# Mutating a nanobody against a Cystobacterineae serine/threonine protein kinase

A loop phenylalanine, accompanied by aliphatic side chains and several acidic residues, marks this site on a serine/threonine protein kinase from Cystobacterineae. All structures and binding effects here are computed; no binder has been made or tested.

Target sequence, possibly a single domain: MRIIKRSLLCLCGALLLTTSFGCPATGAGRVALRPDGTPGPEECPEEALKAMRYLRLSVGDSALATLDVNQTDTSPITLYDGPVESMLDEDLGPLESPTRLYGRVWTGGSQVVIRYYAAHPPGGDKVPICAVARLAKGQLKKLPGSKPGMAILEFSVAGVYTVNEFR

Starting nanobody: EVQLVESGGGQVETGGSLRLSCQASGSTDSIGMMAWFRQRPGKEREFVATIIFANDRTTYGSSVKGRFTISRDNAKSTVYLQMNSLKPEDTAVYYCYAMTVDSESWGQGTQVTVSS

This is the structural model for those sequences.
């Protein structure tokens, strides 16, 4: 399907374009930003909660992961706002290494936020999950040289842990 | 908690070799990764090498790749940095680092000095 047809559908009604221009994309995959640029609260979808219960992936399960599958031979790494693919280096509960994790990066705050929404085990189907990245006890810190929309991180590896909501 | 003690630093001539060791103690079964960093005089701390325990995957900083090798002895909870073809710009304090999912630990550092 051509991108133009999607844009034309989004332009239904001129007044809607000023207030609901994000209308086809509102809700799904979108999160309101806090004033500091970090993502606000987000519910874990029921599909993900059911999938995690079925798999016995429990809240608080954790594992080390390589944060960017495209920067495995470098450190520091650079992350940009938007989608990210990470890779488990350890088993995350029943999700065996090297399961791929699909998430989003927010660089607007003082630290980087990464939320994961799906996991893709090798040879299996993608399953919905909710997990976050953390560096030890803290958030992912930016190095000097970071700019709006992009962040330099000292470590290419972080802890990923399962959550039942994004706070 | 994990405690880290580095050893093996010292003075060596350009082109020489040194082997650094980092002994981990405490809750060592929880360690998922260990790394070496260094701080050169007047510079910010920089990444040198890392090893992931679950799969032995290693990564190197561009300035040391091909000259340095990180390895470990799982039985002793010890990580090594073999430094070959040393250059004066490798002069730095070298720090050992260990990470679990919920904690990080740094060693005190060991001085490496490469003379011309």
């Amino acid at each position: 399907m051509r991108i133009i047809k999607r844009s034309l559908l989004c332009l239904c009604g001129a007044l809607l374009l000023t207030t609901s221009f994000g209308c086809p994309a509102t809700g799904a995959g979108r999160v309101a930003l806090r004033p500091d640029g970090t993502p606000g609260p987000e519910e874990c979808p029921e599909e993900a909660l059911k999938a995690m219960r079925y798999l016995r992936l429990s809240v608080g399960d954790s594992a080390l992961a390589t944060l960017d599958v495209n920067q495995t031979d470098t450190s520091p790494i650079t992350l940009y706002d938007g989608p990210v693919e990470s890779m488990l280096d350890e088993d995350l509960g029943p999700l065996e290494s090297p399961t791929r994790l699909y998430g989003r990066v927010w660089t607007g705050g003082s630290q980087v936020v990464i939320r994961y929404y799906a996991a893709h085990p090798p040879g299996g189907d993608k399953v919905p999950i909710c997990a976050v990245a953390r560096l030890a006890k803290g958030q992912l810190k930016k190095l000097p040289g970071s700019k709006p929309g992009m962040a330099i991180l000292e470590f290419s590896v972080a802890g990923v842990y399962t959550v039942n909501e994004f706070r | 908690e994990v405690q880290l003690v580095e050893s093996g630093g010292g003075q060596v001539e350009t082109g020489g070799s040194l082997r650094l060791s980092c002994q981990a103690s405490g809750s060592t079964d929880s360690i998922g990764m260990m790394a070496w960093f260094r701080q050169r005089p007047g510079k910010e701390r920089e990444f040198v090498a890392t090893i992931i325990f679950a799969n032995d995957r290693t990564t190197y900083g561009s300035s040391v790749k091909g000259r340095f090798t990180i390895s470990r002895d799982n039985a002793k909870s010890t990580v090594y940095l073999q430094m070959n073809s040393l250059k004066p710009e490798d002069t730095a304090v070298y720090y050992c680092y260990a990470m679990t999912v919920d904690s990080e630990s740094w060693g005190q550092g060991t001085q490496v000095t490469v003379s011309s």

Numbering runs sequentially along each chain, without an antibody scheme. That phenylalanine, target F155, meets binder F37, Y97 and M99. Binder R45, R57 and K65 form salt bridges with target E154, D89 and D73, respectively. Each design is made from and compared with the reference, the best design so far.

## Design 1: G32→S

G32→S in CDR1 scores level with the reference and is not kept. Glycine only grazes target L64 and E90, whereas serine rests against L64 and hydrogen-bonds to E90. Losses elsewhere, including binder R45's salt bridge, may offset this.

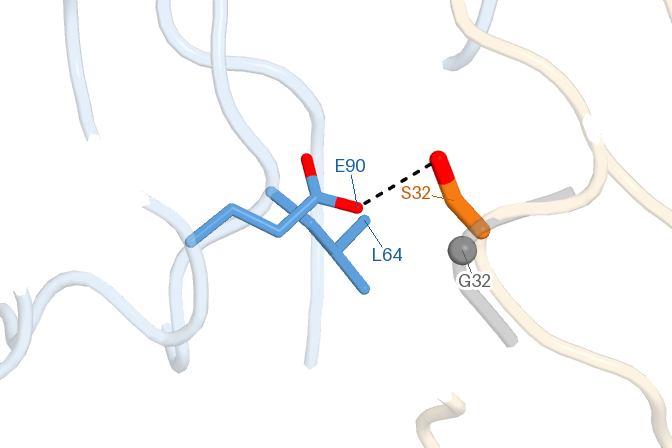
G32→S beside target L64 and E90, with the old side chain gray, the new one orange and target residues blue. These views use one predicted model apiece and draw its polar contacts as dashes; a bond that most other predictions lack is treated as absent in the text.

## Design 2: Y97→N/E104→P

Y97→N/E104→P in CDR3 leaves predicted affinity about the same, so the reference stands. Asparagine gives up most of tyrosine's contact with target F155. Position 104, formerly skimming target A136, now meets F155, possibly compensating.

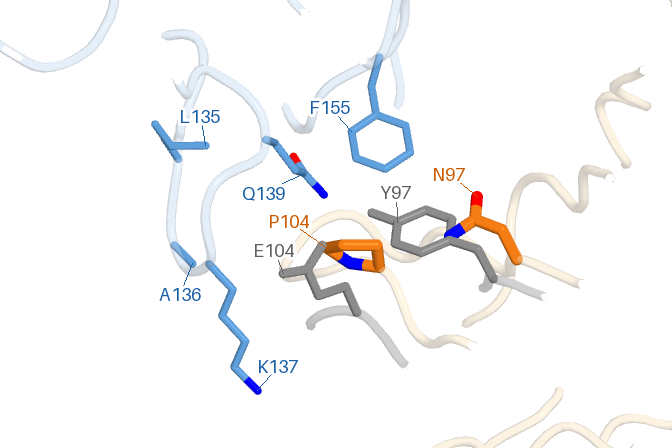
Y97→N/E104→P with target L135, A136 and F155.

## Design 3: G32→Y

G32→Y is strongly disfavored by the calculation. The model cannot place this variant reliably, so no contacts explain the result. A large ring may not fit where glycine lies near target L64 and E90.

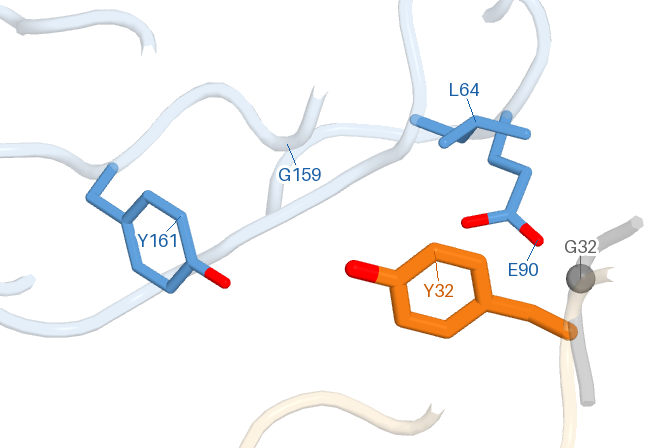
G32→Y with target L64, E90, G159 and Y161.

## Design 4: R57→P/S103→G

R57→P/S103→G scores far below the reference. Proline in CDR2 removes the salt bridge to target D89, while CDR3 position 103 stays marginal near target A136. The lost charge pair is a plausible cause, though both mutations could also alter backbone shape.

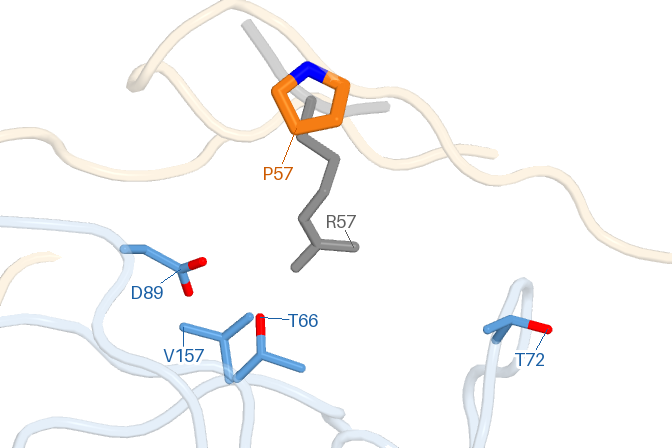
R57→P with target T66, T72 and D89.

## Design 5: I52→E

With I52→E in CDR2, the nanobody is expected to be a weaker binder. Isoleucine lies against target D89, and glutamate brings a second negative charge there. Repulsion probably outweighs its new hydrogen bond to target S156 and contact with V157.

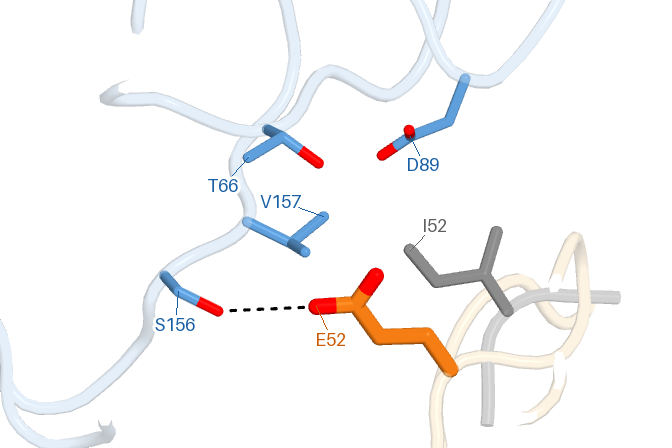
I52→E with target D89, S156 and V157.

## Design 6: A54→I/Y97→R

A54→I/Y97→R is much less likely to bind, by the model. CDR2 position 54 only brushes target D89 and E90 before and after. Arginine trades tyrosine's packing against target F155 for glancing contact with L135, E154 and F155. Neither change clearly explains so large a drop.

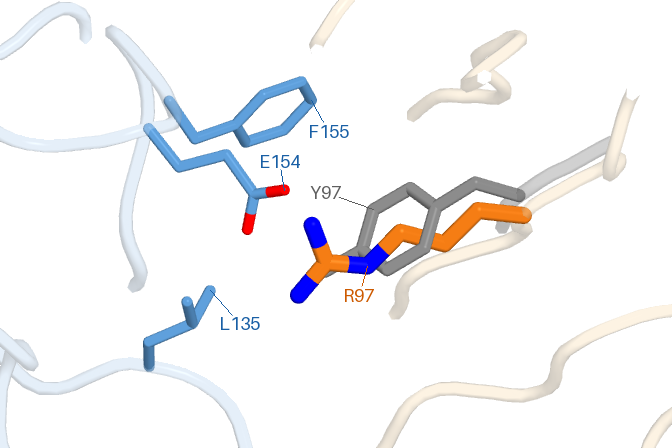
Y97→R with target L135, E154 and F155.

## Design 7: Y97→K

Y97→K scores about the same as the reference and is set aside. Lysine scarcely reaches target F155, but binder framework residue F47 now contacts that ring. The tyrosine appears replaceable.

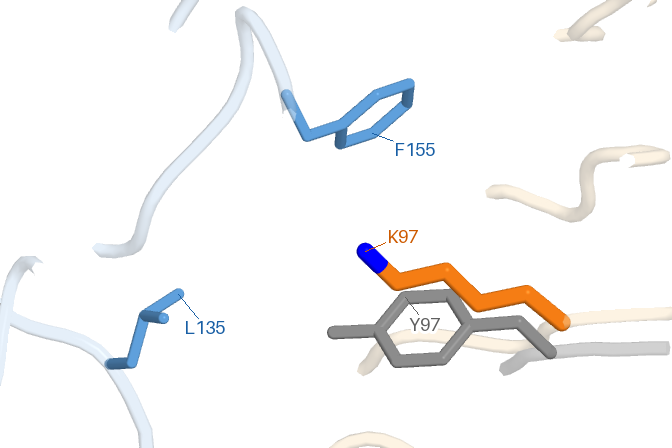
Y97→K with target L135 and F155.

## Design 8: D102→S

D102→S in CDR3 is favored by the calculation and becomes the reference. Aspartate grazes target A136 and K137; serine grazes A136 and Y161. These contacts do not explain the gain, although shedding negative charge may suit a site with several acidic residues.

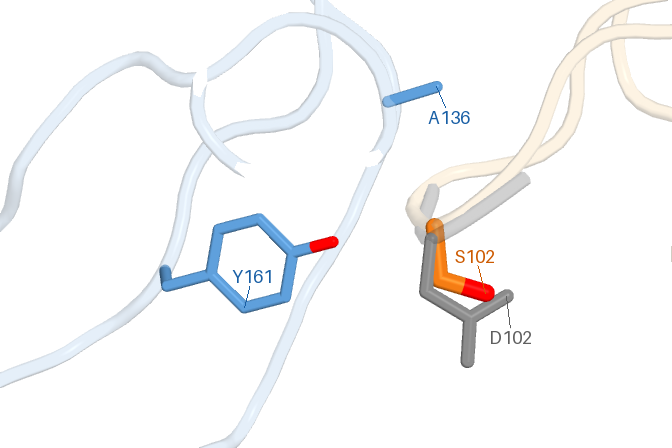
D102→S with target A136 and Y161.

## Design 9: R57→Y/T100→Q

R57→Y/T100→Q is expected to reduce affinity. In the reference, R57 pairs with target D89 and hydrogen-bonds to T66 and the T72 backbone. Tyrosine merely leans on T72, while CDR3 position 100 loses its faint contact with target L64. The missing polar network is the likelier cause.

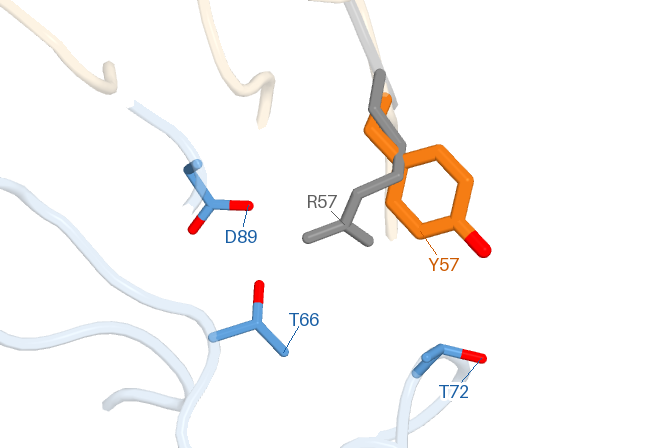
R57→Y with target T66, T72 and D89.

## Design 10: V101→L

V101→L in CDR3 makes no appreciable difference to the prediction and is not adopted. Like valine, leucine lies along target S62, A63 and L64 and hydrogen-bonds through its backbone to Y161. Binder M33 and I52 take over hydrophobic contacts that M99 loses, suggesting an even exchange.

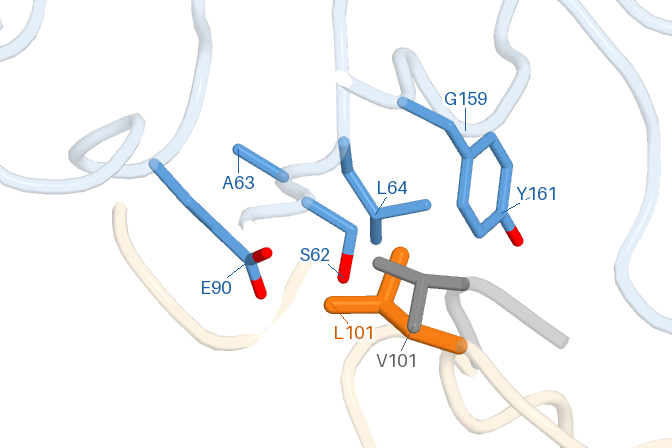
V101→L with target S62, A63, L64 and Y161.

## Design 11: G32→P/R57→G

G32→P/R57→G is expected to be a much weaker binder. Proline settles against target L64, but glycine loses all of arginine's bonds to target T66, T72 and D89. That loss, a constrained CDR1 backbone, or both could be responsible.

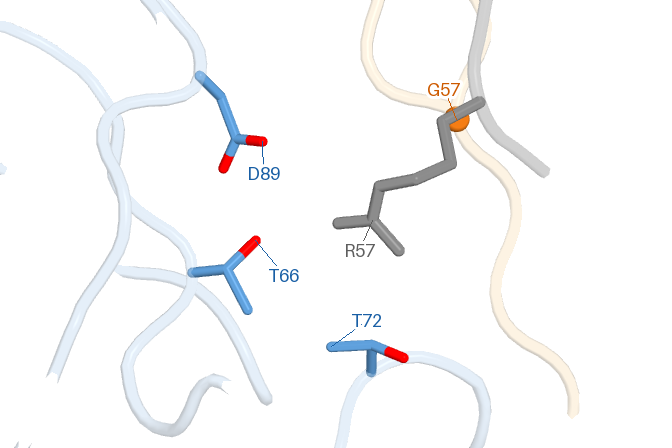
R57→G with target T66, T72 and D89.

## Design 12: E104→Q

E104→Q scores above the reference and is carried forward with D102→S. Position 104 shifts its contact from target A136 to L135, and binder S102 now meets target K137. Glutamine is about glutamate's size but neutral, which again suggests a benefit from a less acidic CDR3.

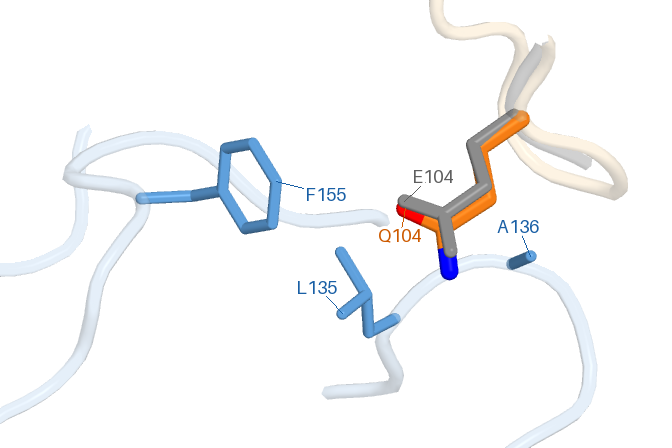
E104→Q with target L135, A136 and F155.

## Design 13: G32→S

G32→S, repeated on the updated reference, is neither favored nor disfavored and is left out. Serine again turns glycine's light contacts into packing with target L64 and a hydrogen bond to E90. Binder M99 loses target L64, F155 and V157, perhaps cancelling the gains.

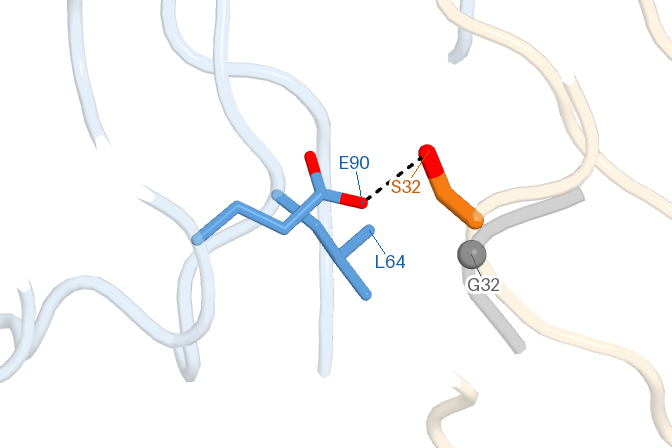
G32→S with target L64 and E90.

## Design 14: M99→F/V101→L

M99→F/V101→L is expected to enhance affinity, and both mutations enter the reference. Phenylalanine keeps target L64 and L135 and exchanges F155 and V157 for A136 and G159. Binder M33 picks up the two vacated residues as well as L64. Leucine retains the backbone hydrogen bond and trades packing against target L64 for Y161.

Together they seem to cover the hydrophobic surface more fully. V101→L alone is neutral on an earlier reference, which points toward phenylalanine, but the two may cooperate.

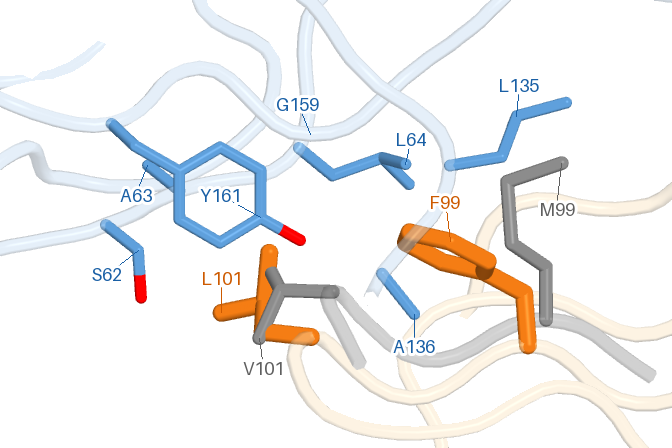
M99→F/V101→L with target L64, L135, A136, G159 and Y161.

## Design 15: L101→R

L101→R makes binding less likely, by the model. Arginine gains a salt bridge to target E90 and a hydrogen bond to the S62 backbone, but loses leucine's packing with A63 and Y161. The polar bonds may not repay that loss and the cost of stripping water from a charge.

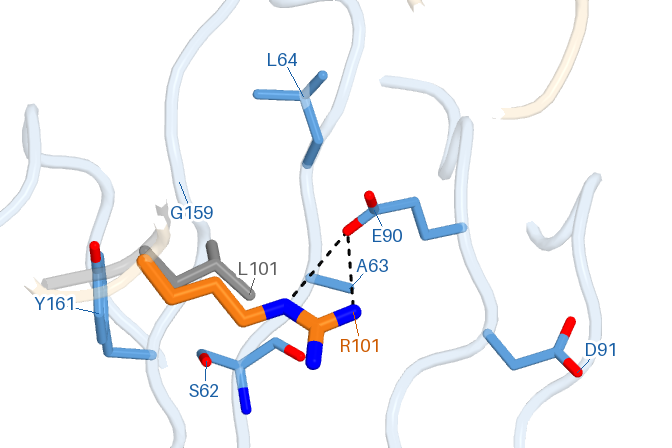
L101→R with target S62, A63, E90 and Y161.

## Design 16: G32→Y

G32→Y scores far below the current reference. The ring presses against target E90, which glycine hardly reaches, while binder M33 loses target L64 and binder I52 and N55 lose target D89. Bulk here appears to dislodge neighboring contacts.

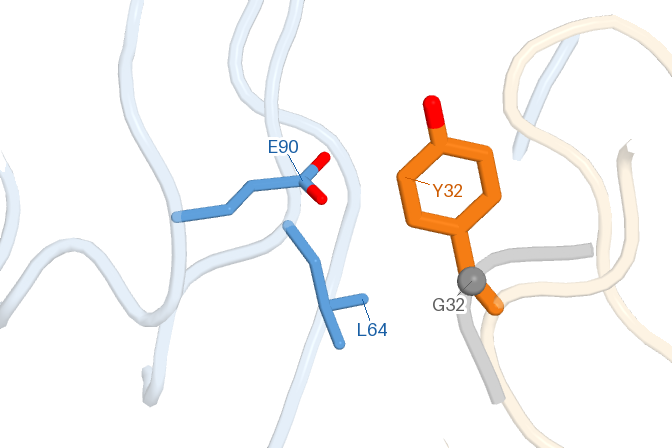
G32→Y with target L64 and E90.

## Design 17: F99→Y/S103→N

F99→Y/S103→N is disfavored by the calculation. Tyrosine keeps most of phenylalanine's packing and adds hydrogen bonds to target Y161 and the backbones of A136 and G159. Position 103 remains peripheral. Burying a hydroxyl may cost more than these bonds return, but the asparagine's effect cannot be separated.

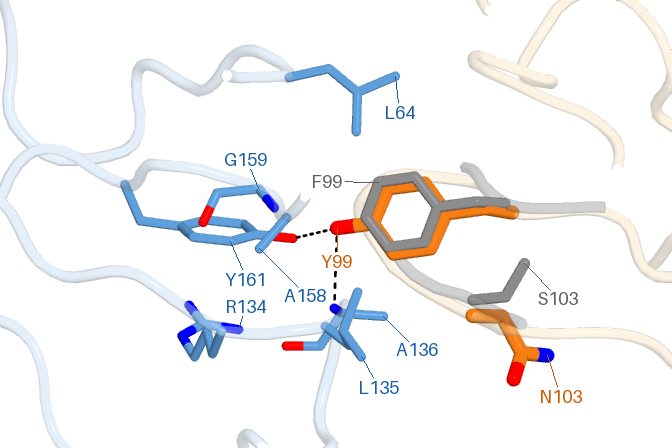
F99→Y/S103→N with target L64, L135, A136, G159 and Y161.

## Design 18: I52→V/A54→G

I52→V/A54→G is expected to reduce affinity sharply. The shorter valine barely reaches target L64 and D89, both packed by isoleucine, and glycine loses alanine's faint contacts. Binder T59 also loses its hydrogen bond to target T72. Trimming both side chains may leave CDR2 underpacked and more flexible.

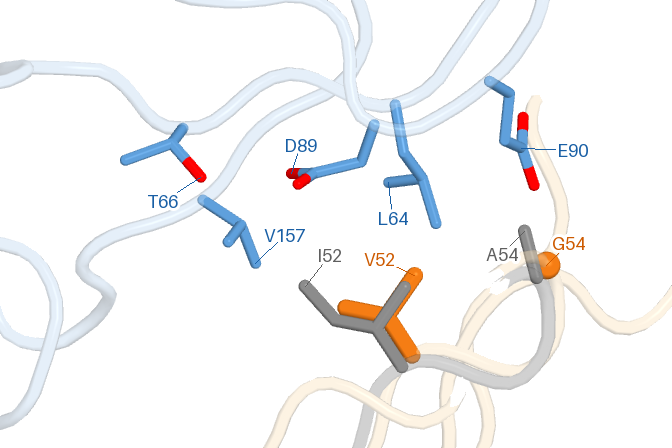
I52→V/A54→G with target L64, D89, E90 and V157.

## Final design: M99→F/V101→L/D102→S/E104→Q

Design 14 is the best overall. It scores far above the starting nanobody, with a confidently predicted interface and all its mutations in CDR3.

Final sequence: EVQLVESGGGQVETGGSLRLSCQASGSTDSIGMMAWFRQRPGKEREFVATIIFANDRTTYGSSVKGRFTISRDNAKSTVYLQMNSLKPEDTAVYYCYAFTLSSQSWGQGTQVTVSS

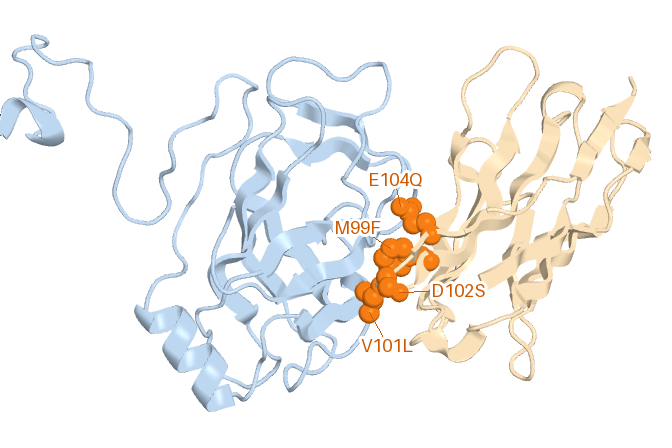
The final complex, with the target pale blue, the binder pale orange and side chains that differ from the start as orange spheres.

## What this target wants from a binder

The predictions favor nonpolar coverage of target L64, L135, F155, V157 and Y161, supplied chiefly by binder M33, F37, F99 and L101. Phenylalanine at 99 paired with leucine at 101 does best, while Y97 tolerates lysine. Nearby, neutral serine at 102 and glutamine at 104 are preferred to the original acids.

Around this patch, the modelled interface meets target acids with complementary partners: binder R45 at E154, and binder N55 and R57 at D89, with T59 holding the backbone of target T72. Every design replacing R57 scores lower, though each carries a second mutation. The same caveat applies to A54.

The predictions also favor keeping isoleucine at 52 and glycine or serine at 32. They argue against an acid beside target D89, a bulky ring at 32, and shrinking 52 and 54 together. Extra polar bonds from 99 or 101 do not ensure higher predicted affinity; those positions appear best served by hydrophobic side chains.